The target is an acyl carrier protein from Cytobacillus: MDKKCISKKIDAVIKKELNLNDDFVLNHENNFVETLGLDSLMLVNLLVAFENDPLLQLNIAGLTYEDLENINTLTDYVLNQSKRS

The starting binder is an antibody Fv: VH: DVQLQESGPSLVKPSQTLSLTCSVTGDSITSGRWSWIRKFPGNRLEYMGYVNSNGITYYNPSLKSRISITRDTSKNQYYLDLNSVTTEDTATYYCANEKKGYWGQGTLVTVSA VL: DIVLTQSPATLSVTPGNSVSLSCRASQSVVNFLHWYQQKSHESPRLLIKAASTLMSGIPSRFSGSGSGTDFTLSINSVETEDFGMYFCQQQFLPPFTFGGGTKLEIK

The two are predicted to dock like this:
Amino acid sequence: MDKKCISKKIDAVIKKELNLNDDFVLNHENNFVETLGLDSLMLVNLLVAFENDPLLQLNIAGLTYEDLENINTLTDYVLNQSKRS
Amino acid sequence: DVQLQESGPSLVKPSQTLSLTCSVTGDSITSGRWSWIRKFPGNRLEYMGYVNSNGITYYNPSLKSRISITRDTSKNQYYLDLNSVTTEDTATYYCANEKKGYWGQGTLVTVSA
Amino acid sequence: DIVLTQSPATLSVTPGNSVSLSCRASQSVVNFLHWYQQKSHESPRLLIKAASTLMSGIPSRFSGSGSGTDFTLSINSVETEDFGMYFCQQQFLPPFTFGGGTKLEIK
Repeated sequence: MDKKCISKKIDAVIKKELNLNDDFVLNHENNFVETLGLDSLMLVNLLVAFENDPLLQLNIAGLTYEDLENINTLTDYVLNQSKRS
Repeated sequence: DVQLQESGPSLVKPSQTLSLTCSVTGDSITSGRWSWIRKFPGNRLEYMGYVNSNGITYYNPSLKSRISITRDTSKNQYYLDLNSVTTEDTATYYCANEKKGYWGQGTLVTVSA
Repeated sequence: DIVLTQSPATLSVTPGNSVSLSCRASQSVVNFLHWYQQKSHESPRLLIKAASTLMSGIPSRFSGSGSGTDFTLSINSVETEDFGMYFCQQQFLPPFTFGGGTKLEIK
């Protein structure tokens, strides 16, 4: 699994769920929850979208807030989540 | 074992800056999230803010214009500065590592003329 | 801010009986809900992480359940050492707010 491929997909899912233009620039080192002003419902919807995405298949049960700090930390979580089973 | 210990004045006058130090042993403050939390009389807890492993800070919006959290990685310490205090800032102040569930013993700071 | 409402405010129990403490969130926190115990003159002690994960060294009589907005801390067969304050905290959206606490006291 390519790290760049995963981070690009996370970026794309965020933009789709928030109705942002594809060429909108997200800094992958910034806290996207704070930068985008996400409320509880928006963040829940994002997590479900990540879980349902065929490439990401996010395991919400193992997720912590530290994994959600930015796109790069979430990418690392996705890359390592399959090694636990 | 990870240990956190708060130090600083127990009495501060209104309008002054409250400054506290958290000394950490048994873990590096460059790993994880390091928080300040306070407990008011009457058992109400308030989350104040954190500094994370990358030195990035978060401040509770209710405190944002008054609060500063900094660190010195060479001393393995992080700090709270709360400006322009009033008697309503009287509380027990805790430092904490939330990921590991470790809390300092707490230090009572009284703001009084 | 996500508001956490704990009930009851005070719970009187005879040792040996079982109790349940409630924490309700104003918005979903998924499972990012933690439970603390704080005894008189002590620091908070993390009991349950992520709604239901019992922390190492915490007796198995403690358990947590719930997700979304409704959470429960259960203590099966309360012991005298369990008396004190119990707080919930959400770590889903900052600021990571706390509930008002439940005081567990001897009946």

The site is mostly helical. It combines nonpolar residues (V33, L38, L43, V44, L47, I60, A61, L63, L68) and acidic ones (E29, E34, D39, E66, E69) with N31, S40, T64 and Y65.

Binder residues are marked HC (heavy chain) or LC (light chain), and unmarked residues belong to the target. Numbering is sequential along each chain rather than by an antibody scheme. Each mutant is compared with the parent, the best design so far. Every structure and every effect on binding described here is computed, not measured.

## Mutant 1: LC 91

What does Q to R at position 91 of the LC do?

Result: The mutant is predicted to bind more weakly, so the parent stays. LC Q91 only grazes Y65, and the arginine cannot be placed reliably. So faint an original contact does not explain the loss.

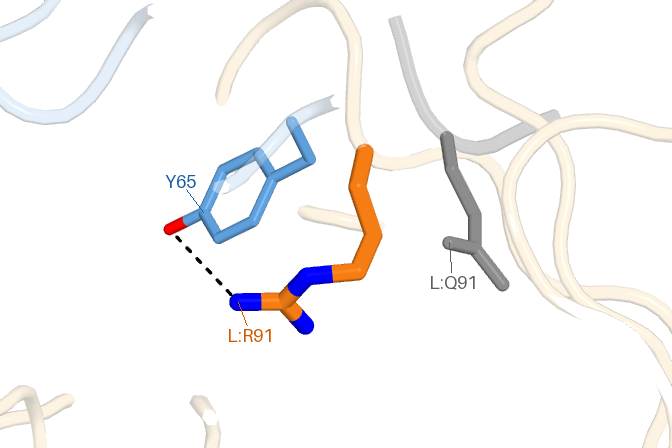
Q to R at LC position 91 beside Y65, with the old side chain in gray, the new one in orange and the target in blue. The close-ups each come from a single predicted structure, whose polar contacts are dashed; the text follows the consensus of the predictions, so the two can differ.

## Mutant 2: LC 28

How does S to N at position 28 of the LC fare?

Result: Predicted affinity is higher, and this mutant becomes the parent. Both residues hydrogen bond to S40 through their backbone, but the asparagine also rests against V44. Its somewhat longer side chain probably helps by reaching surface that serine misses.

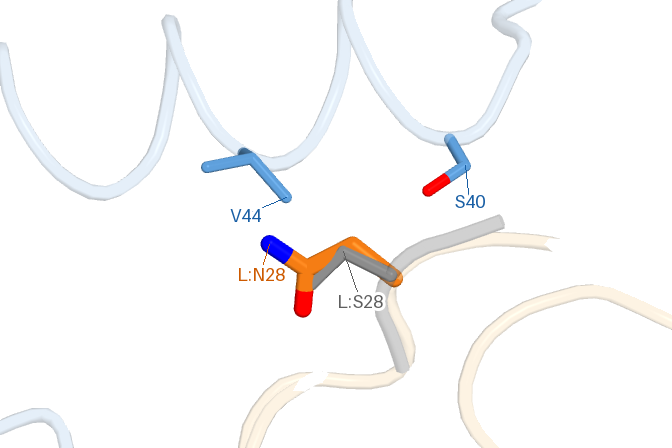
S to N at LC position 28, with S40 and V44.

## Mutant 3: LC 92

What follows from F to Y at position 92 of the LC?

Result: Predicted affinity is far lower, and the replacement is dropped. LC F92 lies against S40, L43, V44 and L47, whereas the tyrosine has no dependable placement. This largely nonpolar patch likely has trouble accommodating an added hydroxyl, which needs both room and a hydrogen-bond partner.

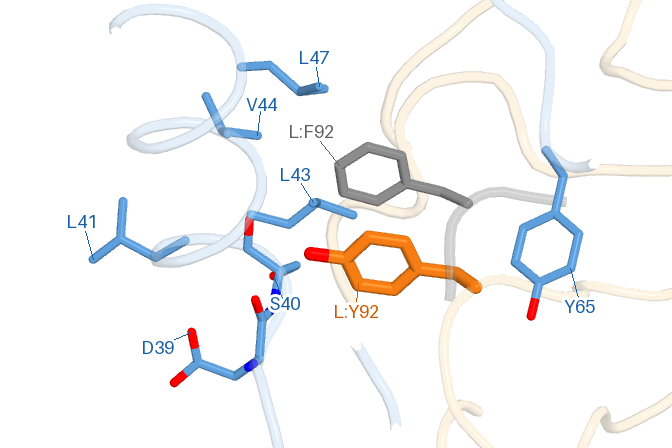
F to Y at LC position 92, near S40, L43, V44 and L47.

## Mutant 4: LC 92

What about F to I at position 92 of the LC?

Result: This mutant is predicted to bind much more weakly, so LC F92 stays. Where the isoleucine sits is uncertain. Being hydrophobic is apparently not enough: a shorter, branched side chain may fail to cover L43, V44 and L47 as the flat ring does.

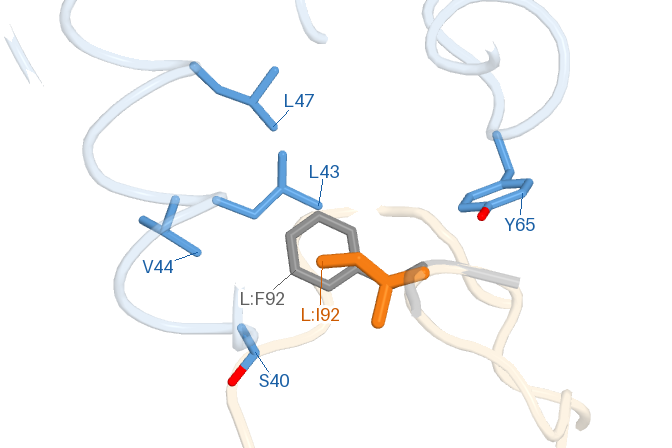
F to I at LC position 92, near S40, L43, V44 and L47.

## Mutant 5: LC 93

How does L to G at position 93 of the LC affect binding?

Result: Binding is predicted to be far weaker, and the parent is kept. LC L93 fits against D39, S40 and L43, while the glycine's position is unresolved. Removing the side chain presumably gives up that packing and may also loosen the loop.

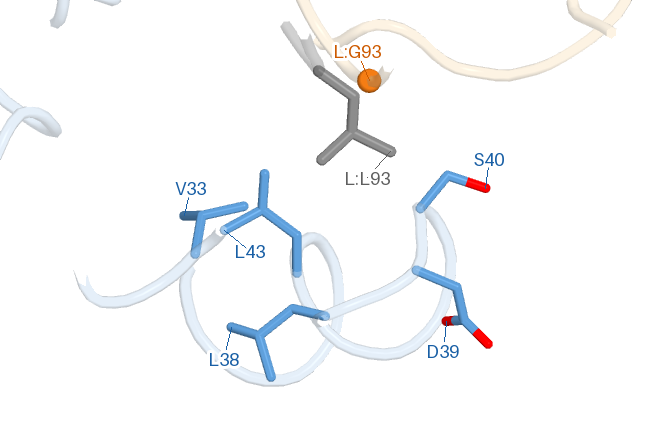
L to G at LC position 93, with D39, S40 and L43.

## Mutant 6: HC 50

What happens with Y to R at position 50 of the HC?

Result: Predicted affinity is about the same, and the replacement is not carried forward. HC Y50 lies against E69 and hydrogen bonds to it. The arginine instead forms a salt bridge with E34, and LC P94 also gains packing against E34. The new contacts seem roughly to balance the lost ones.

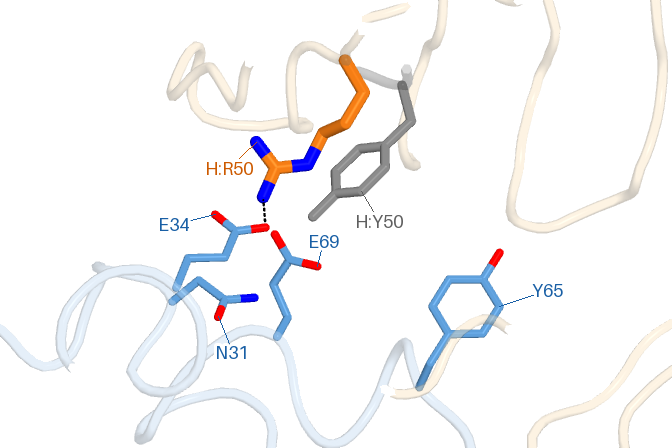
Y to R at HC position 50, with N31, E34, Y65 and E69.

## Mutant 7: LC 93

What is the effect of L to N at position 93 of the LC?

Result: The mutant is predicted to bind far more weakly and is set aside. No reliable arrangement emerges to replace the leucine's contacts with D39, S40 and L43. Asparagine is close to leucine in size but polar, which suggests that nonpolar character matters here.

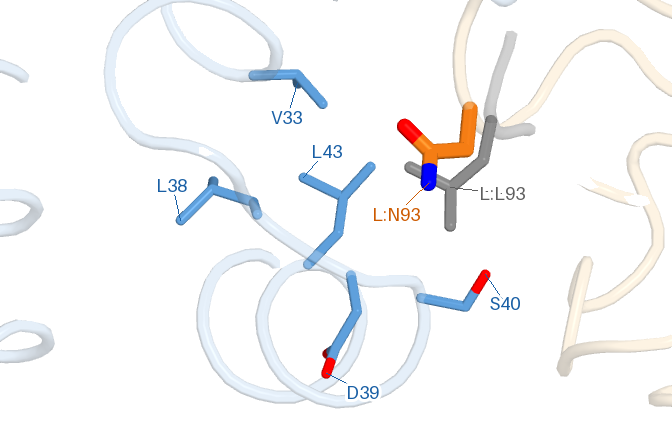
L to N at LC position 93, with D39, S40 and L43.

## Mutant 8: LC 91

How does Q to G at position 91 of the LC compare with the parent?

Result: Its predicted affinity is lower, so LC Q91 remains. Both residues merely brush Y65, leaving the difference unexplained by contacts. Since arginine also loses here, glutamine may help support the shape of this loop, CDR-L3.

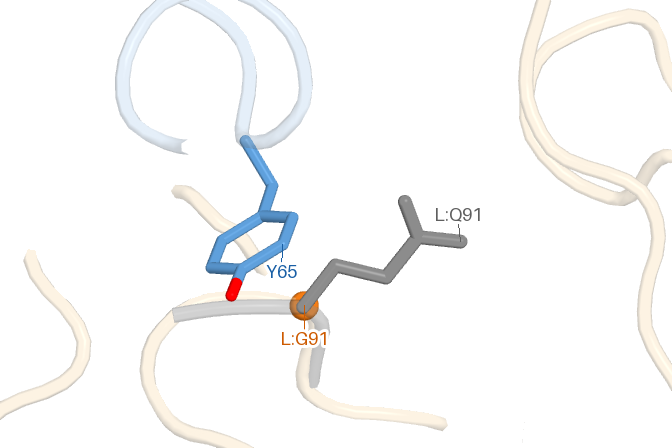
Q to G at LC position 91, beside Y65.

## Mutant 9: LC 28

What does N to Y at position 28 of the LC do?

Result: The design is predicted to bind more weakly, and the parent keeps LC N28. The backbone hydrogen bond to S40 survives, but the packing against V44 goes. Of the three residues tried here, only asparagine makes that contact, so fit appears to count for more than size.

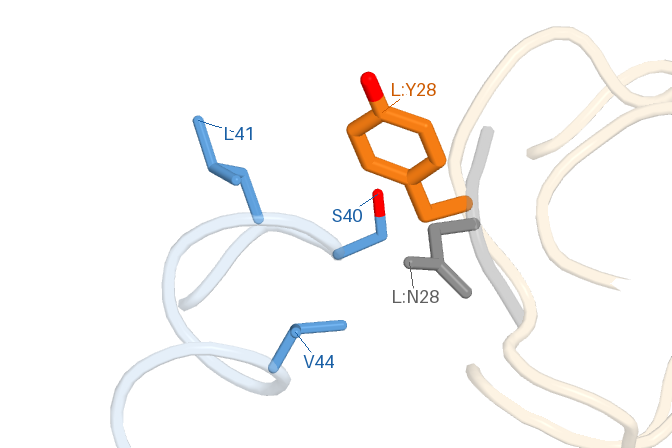
N to Y at LC position 28, with S40, L41 and V44.

## Mutant 10: LC 94

What follows from P to L at position 94 of the LC?

Result: This mutant is predicted to bind much more tightly and becomes the parent. In the outgoing parent, LC P94 makes only glancing contact with E34. The leucine settles against both E34 and Y65, although HC Y58 loses its packing with E34. The longer side chain probably fills the space between those target residues better, and removing proline may also let the backbone adjust.

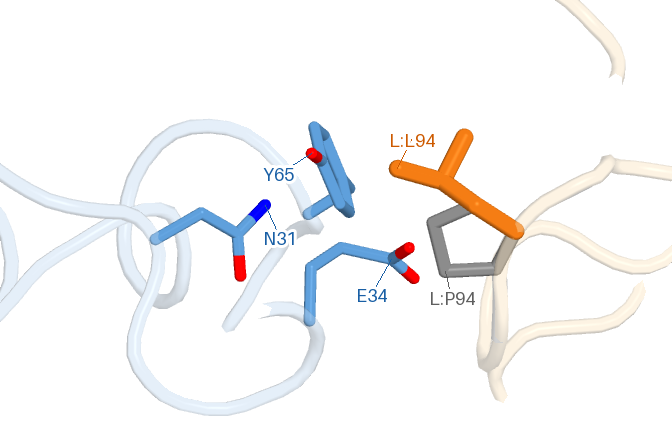
P to L at LC position 94, with N31, E34 and Y65.

## Mutant 11: LC 93

How does L to S at position 93 of the LC fare?

Result: Predicted affinity is much lower, and the parent stands. LC L93 now lies against D39 and S40, while the serine cannot be positioned with confidence. With glycine and asparagine also losing heavily, this position seems to need a sizeable nonpolar side chain.

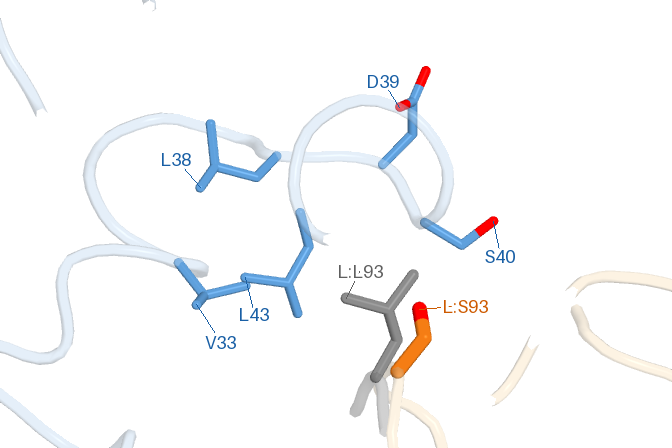
L to S at LC position 93, with D39, S40 and L43.

## Mutant 12: LC 96

What happens with F to W at position 96 of the LC?

Result: The mutant is predicted to bind far more weakly, so LC F96 is retained. Either ring sits against Y65, but with tryptophan present, HC Y50 loses both the hydrogen bond and the packing it makes with Y65 in the parent. The larger ring probably disturbs how the two chains jointly hold that tyrosine.

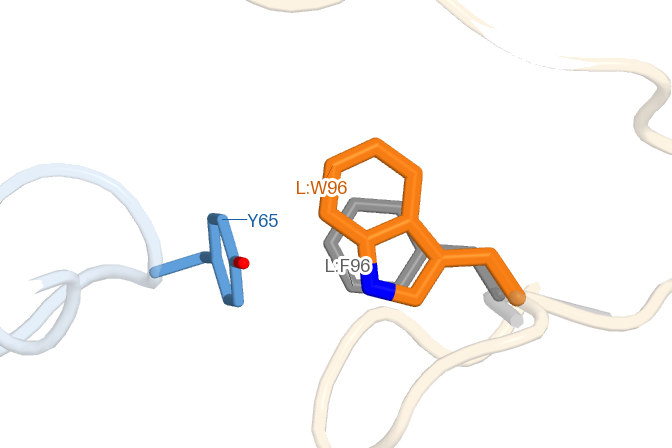
F to W at LC position 96, beside Y65.

## Mutant 13: HC 33

What is the effect of R to L at position 33 of the HC?

Result: Predicted affinity is higher, making this the new parent. HC R33 leans on Y65 and forms a salt bridge with E66. The leucine gives up the charge pair and packs against both residues. A salt bridge must repay the cost of stripping water from two charges, so compact nonpolar contact may be the better bargain here.

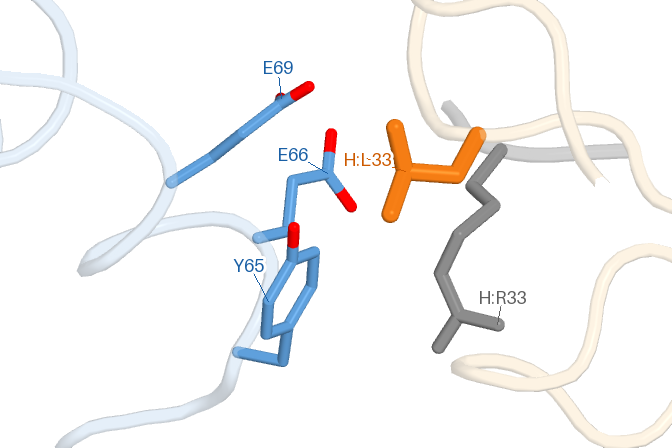
R to L at HC position 33, with Y65, E66 and E69.

## Mutant 14: HC 56

How does I to G at position 56 of the HC affect binding?

Result: Predicted affinity is essentially unchanged, and the parent stays. HC I56 rests against E29, whereas glycine makes no lasting contact with the target. Packing against this flexible, charged loop residue seems to contribute little.

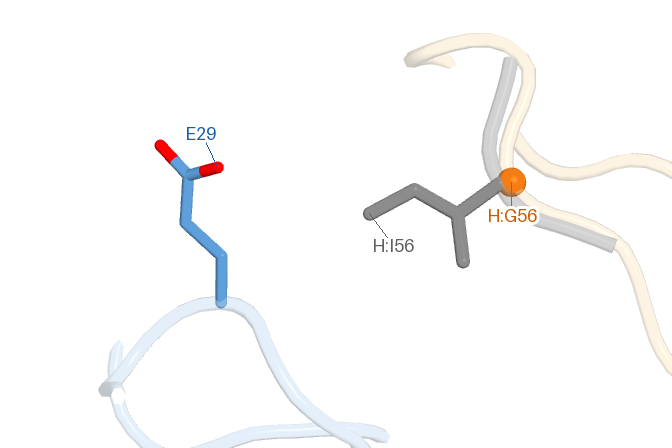
I to G at HC position 56, beside E29.

## Mutant 15: LC 31

What does N to P at position 31 of the LC do?

Result: The mutant is predicted to bind much more weakly and is not kept. LC N31 only skims I60 and A61, and the proline makes fuller contact with I60. However, LC F32 loses its packing with T64, and HC Y50 its hydrogen bond to Y65. Proline restricts the backbone and lacks an amide hydrogen, so it may reshape CDR-L1 and shift the wider interface.

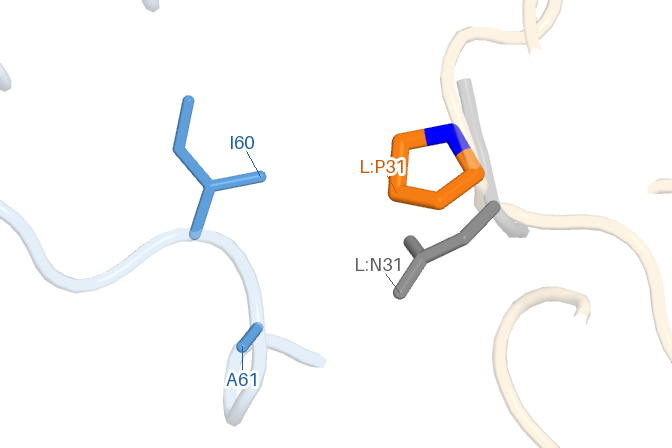
N to P at LC position 31, with I60 and A61.

## The best design

The best design is mutant 13: VH: DVQLQESGPSLVKPSQTLSLTCSVTGDSITSGLWSWIRKFPGNRLEYMGYVNSNGITYYNPSLKSRISITRDTSKNQYYLDLNSVTTEDTATYYCANEKKGYWGQGTLVTVSA VL: DIVLTQSPATLSVTPGNSVSLSCRASQNVVNFLHWYQQKSHESPRLLIKAASTLMSGIPSRFSGSGSGTDFTLSINSVETEDFGMYFCQQQFLLPFTFGGGTKLEIK

It carries S to N at LC position 28, P to L at LC position 94 and R to L at HC position 33. It is predicted to bind far more tightly than the starting antibody, and its interface is modelled with confidence.

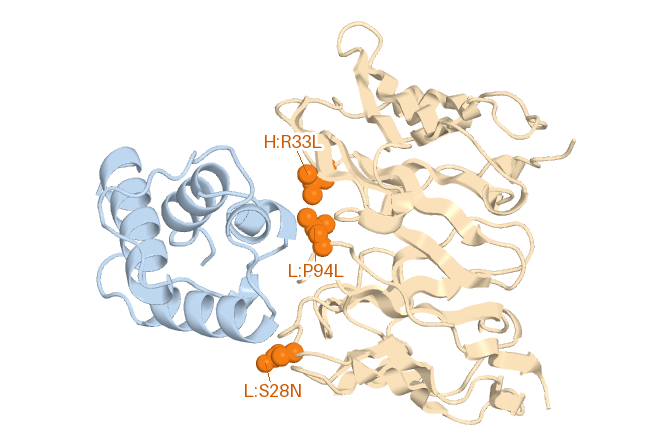
The final complex, with the target in pale blue, the binder in pale orange and the side chains that differ from the start as orange spheres.

## What this target wants

The predictions favor well-fitted nonpolar side chains in CDR-L3: phenylalanine at LC 92 over L43, V44 and L47, leucine at LC 93 against D39 and S40, leucine at LC 94 against E34 and Y65, and phenylalanine at LC 96 on Y65. Leucine at HC 33 adds packing on Y65 and E66 and is preferred to arginine despite the acidic surroundings. LC F32 covers L63, T64 and L68, though no mutant tests it.

Among polar residues, the predictions favor asparagine at LC 28, where it reaches V44, and glutamine at LC 91. HC Y50 hydrogen bonds to Y65 and E69, and the untested HC N52 and HC N54 do so to E69 and E29 respectively. Arginine at HC 50 and glycine at HC 56 make little difference in the parents where they are tried.

The predictions argue against small or polar residues at LC 93, tyrosine or isoleucine at LC 92, tryptophan at LC 96 and proline at LC 31, and less strongly against tyrosine at LC 28 and arginine or glycine at LC 91. Overall, they favor added packing that leaves the contacts around Y65 intact.